The binder covers a surface of a VapC family toxin from Eggerthellaceae, part of a type II toxin-antitoxin system. This surface takes in a helix and loop near the start of the target chain, along with a helix, a strand and the tail at its far end. The structures and binding outcomes described here are all computer predictions, not measurements.

Target sequence: MIVLDSNAAINIVKNTDEGKALQALILDNEEVIAPDLFVYEVSNIVRNYIQFKNTDIKTAMDFGRNACGLVDGFVNCEDMWDEVTAEAVHNQHSSYDIFYFVLARRNNATLFTLDKKLQEICVKNKVNCVYLDEEF

Starting binder, an 87-residue minibinder: KKKRRKKIWELLHLINRVSFLIRLAKDGDDDVDEDELEDLIKEMMELAKELEDDDDDDDDDDEDDAISVLLEMAKYVVKKYENLQNQ

The two are predicted to dock like this:
Amino acid sequence: MIVLDSNAAINIVKNTDEGKALQALILDNEEVIAPDLFVYEVSNIVRNYIQFKNTDIKTAMDFGRNACGLVDGFVNCEDMWDEVTAEAVHNQHSSYDIFYFVLARRNNATLFTLDKKLQEICVKNKVNCVYLDEEF
Amino acid sequence: KKKRRKKIWELLHLINRVSFLIRLAKDGDDDVDEDELEDLIKEMMELAKELEDDDDDDDDDDEDDAISVLLEMAKYVVKKYENLQNQ
């Protein structure tokens, strides 16, 4: 089981070097899940591509559609918010990324991320993750 | 087949632990236990070799692709460690 973060998903659909590596690590029959926050983040990423990165609207919307299509099931953030808040305070981190960490921990899933701080939180708390830095 | 997937995930976990410890050592936060780091790198490379050798078991193409990526990640992490030692 894999928990996929939104930036990792966008890199997969854009076929970046990091995205290719992440996609290869999604083994056949692995279930991919994400908090429903994922959809809000993808919407904002797509908006940024259209508005600030001179990306053709159809192309940007396809990135978003295909990114959401990587996820087999979305989990309601309402069921996690109290645990997420406690963990965000303990790890001195904003709560948004902690939804992904908590979801991965609850399901014994591997978190796929490109965020260095989120990877460090995973390692410290013995939660499995994939992390690739920009220089990979 | 279950054994090979388990080793794939174990190697990924080792790569992340080694990567994290190298990053701490580079940042100079504390005396990262050099013996522990070297032992983990050795374990990581031994598991990578086991997966490379087991590739002849006629497994799915997805596992072969994943192992190829993990071997590249392990080499990358070793290169970062070597660079740290030369600074």
């Amino acid at each position: 089981m894999i928990v996929l973060d939104s930036n990792a998903a966008i890199n997969i659909v854009k076929n970046t070097d990091e995205g290719k590596a992440l996609q290869a690590l999604i083994l056949d029959n692995e279930e991919v899940i994400a908090p429903d926050l994922f959809v809000y983040e993808v919407s904002n990423i797509v908006r940024n591509y259209i508005q600030f990165k001179n990306t053709d609207i159809k192309t940007a919307m396809d990135f978003g559609r295909n990114a959401c299509g990587l996820v087999d099931g979305f989990v309601n953030c309402e069921d996690m918010w109290d645990e997420v808040t406690a963990e965000a305070v303990h790890n001195q981190h904003s709560s948004y990324d902690i939804f992904y960490f908590v979801l991965a921990r609850r399901n014994n899933a591997t978190l796929f991320t490109l965020d260095k701080k989120l990877q460090e939180i995973c390692v410290k708390n013995k939660v499995n993750c994939v992390y690739l830095d920009e220089e990979f | 087949k279950k054994k090979r997937r388990k080793k794939i995930w174990e190697l990924l976990h080792l790569i992340n632990r080694v990567s994290f410890l190298i990053r701490l050592a580079k940042d100079g936060d504390d005396d990262v236990d050099e013996d522990e780091l070297e032992d983990l790198i050795k374990e990581m490379m031994e598991l990578a070799k086991e997966l490379e050798d087991d590739d002849d078991d006629d497994d799915d193409d997805d596992e072969d692709d994943a192992i190829s990526v993990l071997l590249e990640m392990a080499k990358y992490v070793v290169k970062k460690y070597e660079n740290l030692q030369n600074q």

The binder's first helix runs from R5, beside target L27, to R23, beside target E120. Its third helix covers target A21, L25 and the tail from L132 to F136. Each step makes one substitution in the parent sequence, the best design so far, and is compared with it.

After L12F, the predicted affinity for the target is much lower. Binder L12, in the first helix, rests against target V130, whereas the variant cannot be placed on the target with confidence. A rigid ring may be too bulky here, and leucine stays.

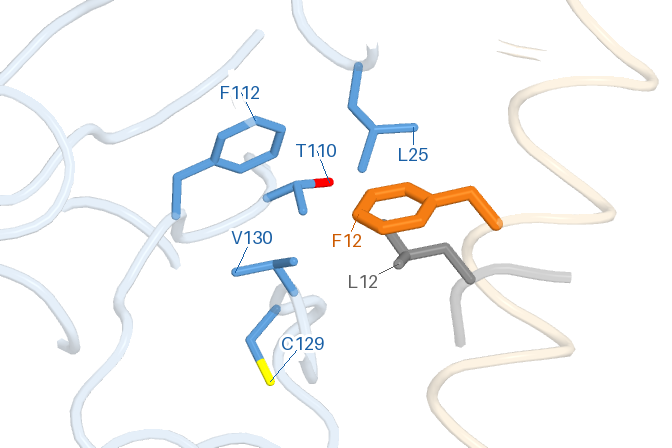
L12F near target L25, T110, F112, C129 and V130, with the old side chain gray, the new one orange and the target's residues blue. In every panel, a dashed line is a polar contact in that particular model; the description keeps to bonds found in a majority of the models.

The predicted outcome of E72F is a loss of binding. Binder E72, in the third helix, only grazes target F136. Phenylalanine packs against that ring, but binder Y76 loses its own contact with it. The two may compete for one partner, and the substitution is dropped.

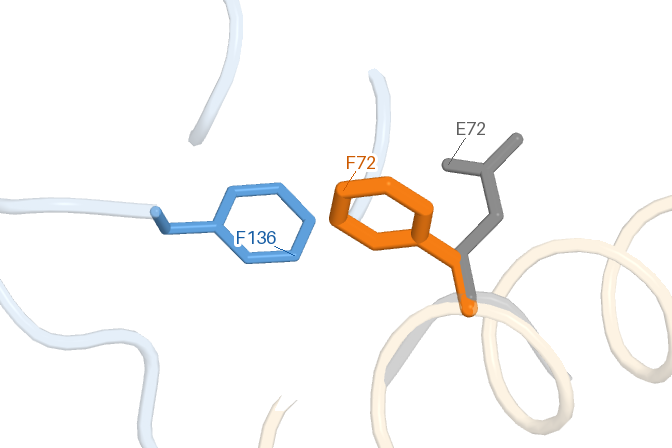
E72F beside target F136.

The Y76L variant is expected to bind about as strongly as the parent sequence. In the third helix, tyrosine hydrogen-bonds to target D133 and lies against D133, E135 and F136. Leucine keeps only the packing with the latter two, which suggests the hydrogen bond is dispensable. With no gain, Y76 remains.

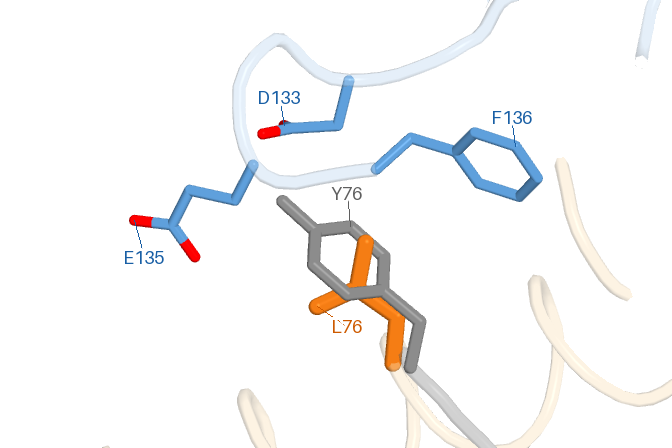
Y76L with target D133, E135 and F136.

After F20W, the computed affinity is about the same. Both rings lie against target E120, V123 and K124, where the valine and the carbon stems of the charged residues offer a nonpolar surface to the first helix. The larger ring finds no new partner and is not kept.

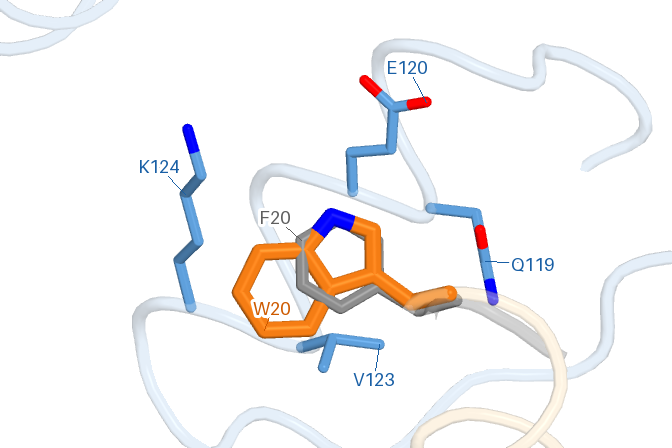
F20W with target Q119, E120, V123 and K124.

The outcome of F20Y is no real change in predicted binding. Tyrosine covers the same target residues, and its hydroxyl makes no hydrogen bond to them. The site seems to accept various aromatic rings, and F20 stays.

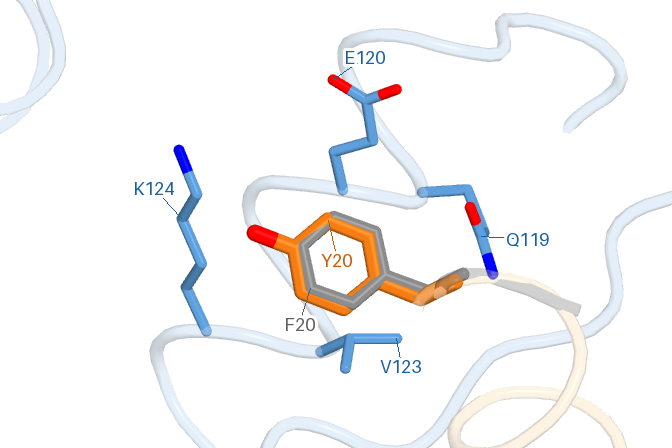
Target Q119, E120, V123 and K124 around F20Y.

The R5Y variant is predicted to bind less strongly. Arginine touches target L27, hydrogen-bonds to the backbone of D28 and forms a salt bridge with E30. Tyrosine still meets L27 and hydrogen-bonds to E30, but gives up the backbone bond and the charge pairing. This acidic loop appears to prefer arginine, which is retained.

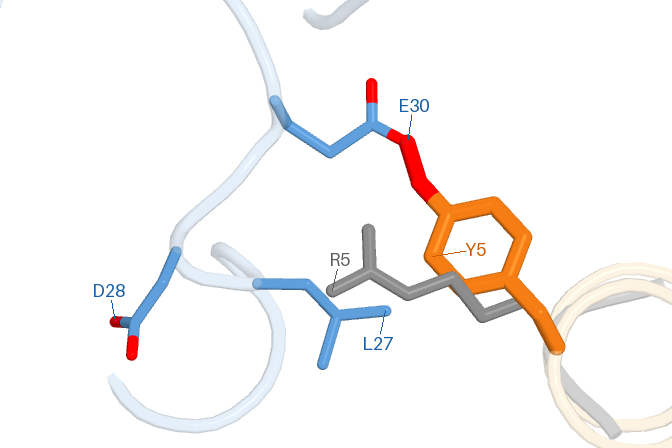
R5Y beside target L27, D28 and E30.

After V69F, the modelled affinity is much lower. Valine, in the third helix, sits against target A21 and L25, and phenylalanine also reaches L132 and F136. Meanwhile, in the first helix, binder N16 and R23 each lose a hydrogen bond to target Q119. The ring may shift the whole binder, so that extra local contact costs fit elsewhere. V69 stays.

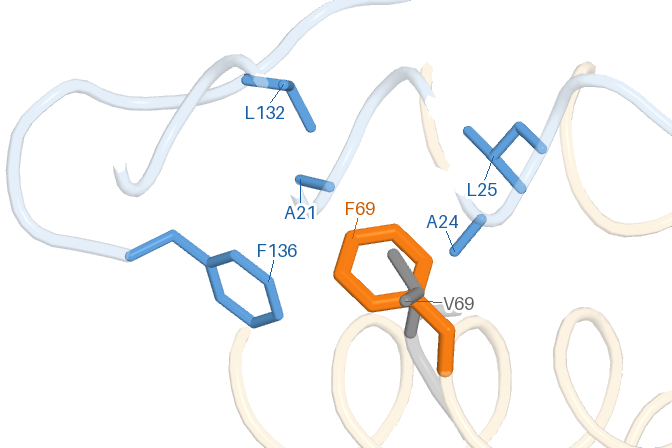
V69F among target A21, A24, L25, L132 and F136.

The predicted outcome of I8R is a loss of binding. Either side chain only brushes target L27, but nearby binder R5 loses its contact with L27 and its bond to the target's D28 backbone. Another positive charge one helical turn away may displace R5. Isoleucine is kept.

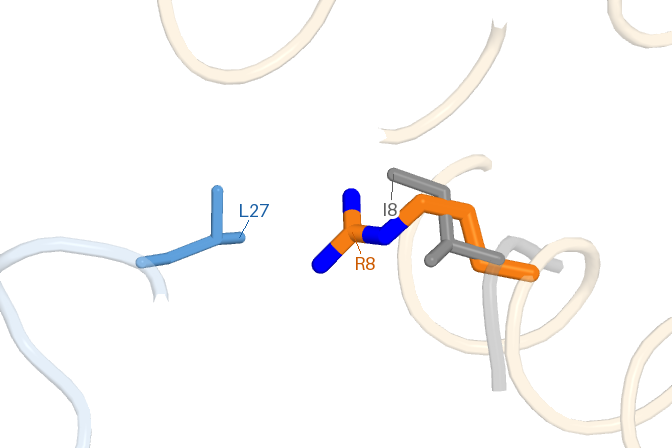
I8R next to target L27.

The A66L variant is expected to bind far less strongly. Alanine, in the third helix, makes only glancing contact with target A24, L25 and L27, and leucine yields no reliable bound structure. What looks like spare room may be too shallow for a larger side chain, so A66 remains.

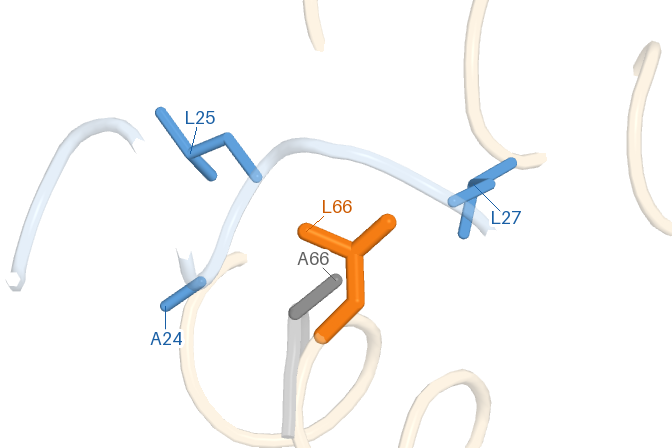
A66L facing target A24, L25 and L27.

After W9S, the predicted affinity is higher. Tryptophan lies against target L27, E30, T110 and F112. Serine gives all that up and hydrogen-bonds to target N128 through both side chain and backbone, while binder L12 gains contact with target N128 and C129. Removing bulk may let the first helix settle closer to this stretch, although binder N16 loses its backbone bond to target Q119. W9S joins the parent sequence.

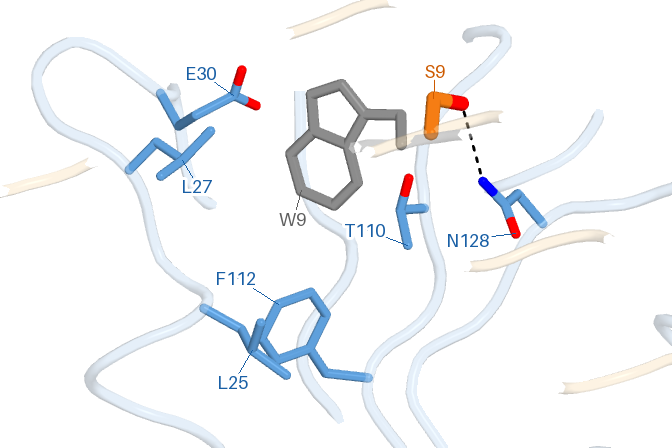
W9S with target L25, L27, E30, T110, F112 and N128.

The predicted outcome of N16F is a large loss of binding. Asparagine, midway along the first helix, hydrogen-bonds to target Q119 and the backbone of C129. A phenyl ring can make neither bond, and no dependable complex emerges. The parent sequence keeps N16.

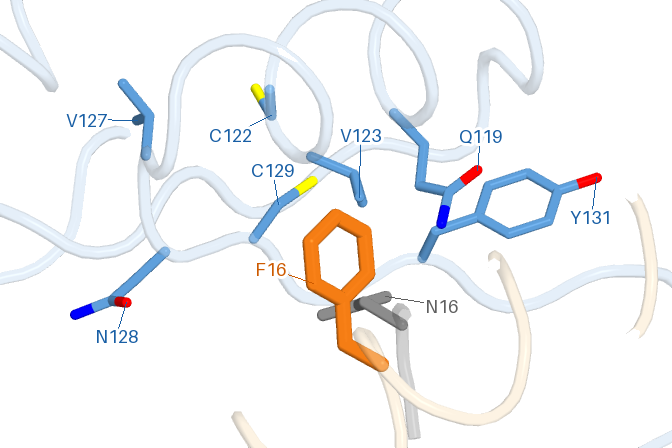
N16F amid target Q119, C122, V123, V127, N128, C129 and Y131.

The Y76R variant is predicted to bind about as strongly. Arginine trades tyrosine's hydrogen bond to target D133 for one to the backbone of E135, and still touches F136. That contact, shared by all three residues tried here, may matter more than any particular polar bond. Tyrosine stays.

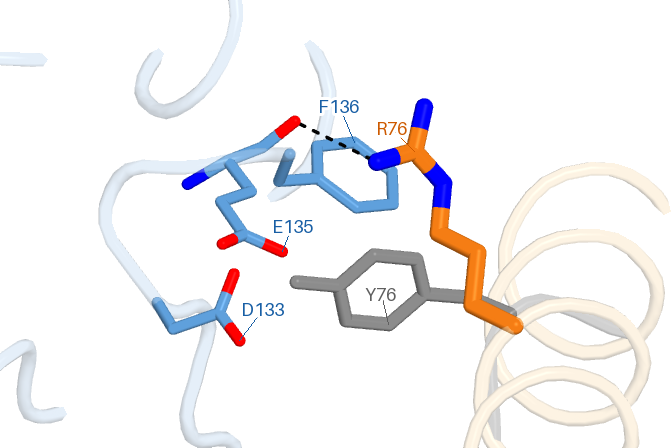
Y76R alongside target D133, E135 and F136.

After N16Y, the computed affinity is much lower. The bonds from asparagine to target Q119 and C129 give way to a complex that cannot be modelled confidently. A hydroxyl does not rescue the ring, which suggests that size matters here as well as polarity. The substitution is discarded.

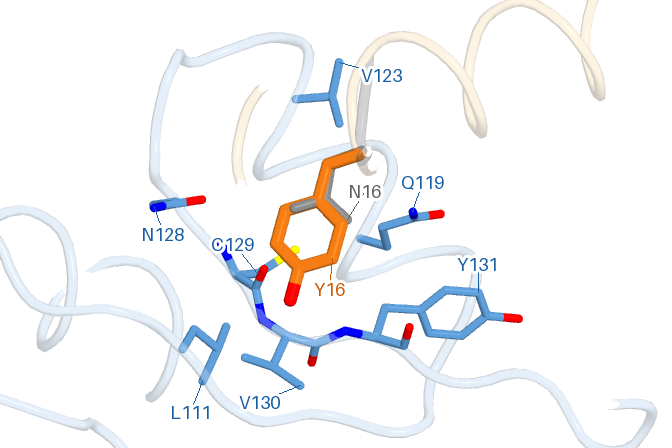
N16Y, laid onto the earlier design's pose, with target L111, Q119, V123, N128, C129, V130 and Y131.

The predicted outcome of E72W is a large loss of binding. Glutamate scarcely reaches target F136, and with tryptophan the binder finds no convincing placement. The sparse contacts do not explain so large a drop, though both rings tried here fare poorly. E72 remains.

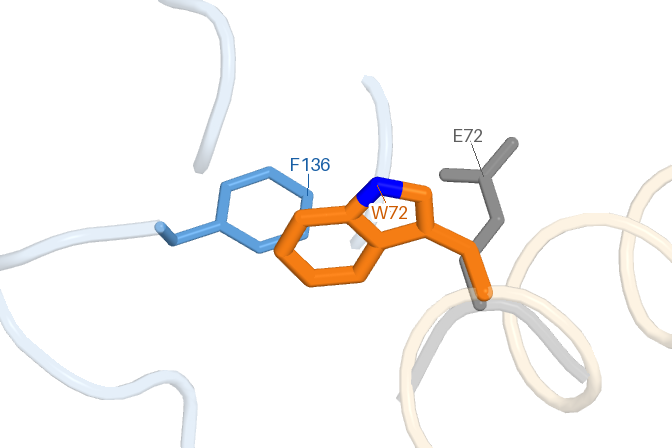
E72W near target F136.

The L12M variant is expected to bind about as strongly as the parent sequence. Leucine now touches target N128, C129 and V130, while methionine touches L25 and V130. Binder S9 loses its bonds to target N128, and binder N16 shifts from the target's C129 backbone toward Q119, changes that may offset each other. A flexible chain seems to fit where phenylalanine did not, but L12 stays.

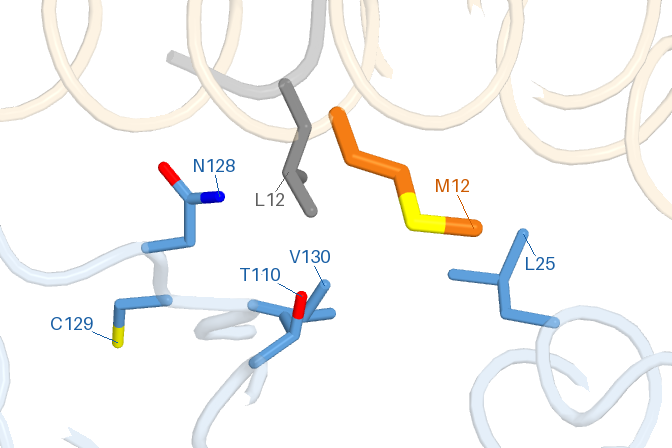
L12M with target L25, T110, N128, C129 and V130.

After V69K, the predicted affinity is much lower. Valine fits snugly against target A21 and L25, but with lysine no trustworthy complex appears. Lysine would bring a charge to a nonpolar patch and, like phenylalanine, is larger than valine, so either property could be responsible. Valine is kept.

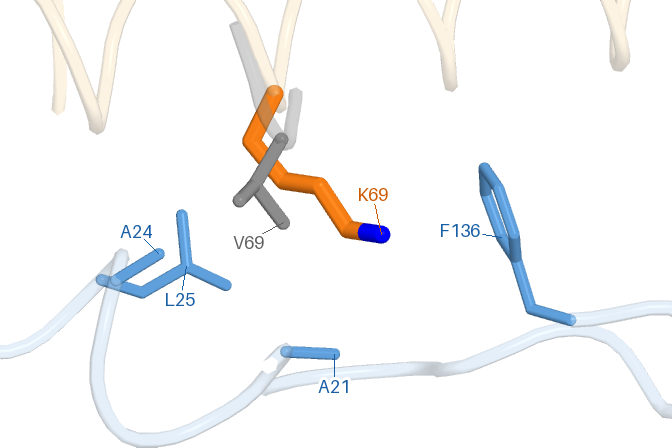
V69K opposite target A21, A24, L25 and F136.

The predicted outcome of H13F is a gain in binding. Histidine, in the first helix, touches target N128. Phenylalanine keeps that contact, extends to target K126 and hydrogen-bonds to N128 through its backbone, while binder N16 regains its backbone bond to target Q119. The nonpolar ring plausibly suits the carbon stem of the lysine. H13F is carried forward.

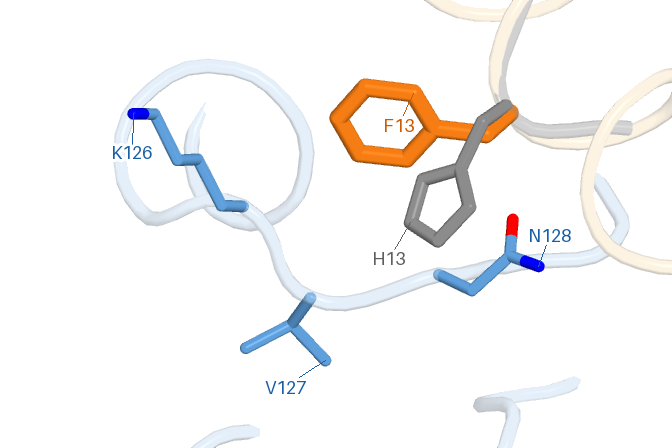
H13F beside target K126, V127 and N128.

The best design overall is W9S+H13F, which has a confidently modelled interface and is predicted to bind more strongly than the starting binder.

Final sequence: KKKRRKKISELLFLINRVSFLIRLAKDGDDDVDEDELEDLIKEMMELAKELEDDDDDDDDDDEDDAISVLLEMAKYVVKKYENLQNQ

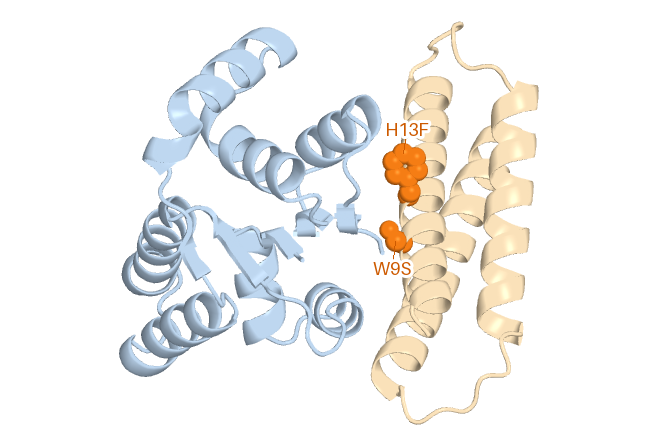
The final complex, with the target pale blue, the binder pale orange and the side chains that differ from the start as orange spheres.

The predictions favor a first helix that lies close to target K126 through V130. On the binder, that means a small polar residue at 9 to bond with target N128, leucine or methionine at 12, phenylalanine at 13, and asparagine at 16 to link target Q119 and C129. Arginine at 5 suits the target's acidic loop, and any of the aromatic rings tried at 20 covers target V123. Binder R23 pairs with target E120, though it is never varied.

In the third helix, the predictions favor small nonpolar side chains at 66 and 69 against target L25, while 76 accepts quite different residues beside target F136. The untested binder residues L70, M73 and K80 also support this side, meeting target L25, the nonpolar residues of the tail and D133, respectively. The substitutions to avoid are rings at binder positions 5, 12, 16, 69 and 72, extra bulk at 66, arginine at 8 and lysine at 69.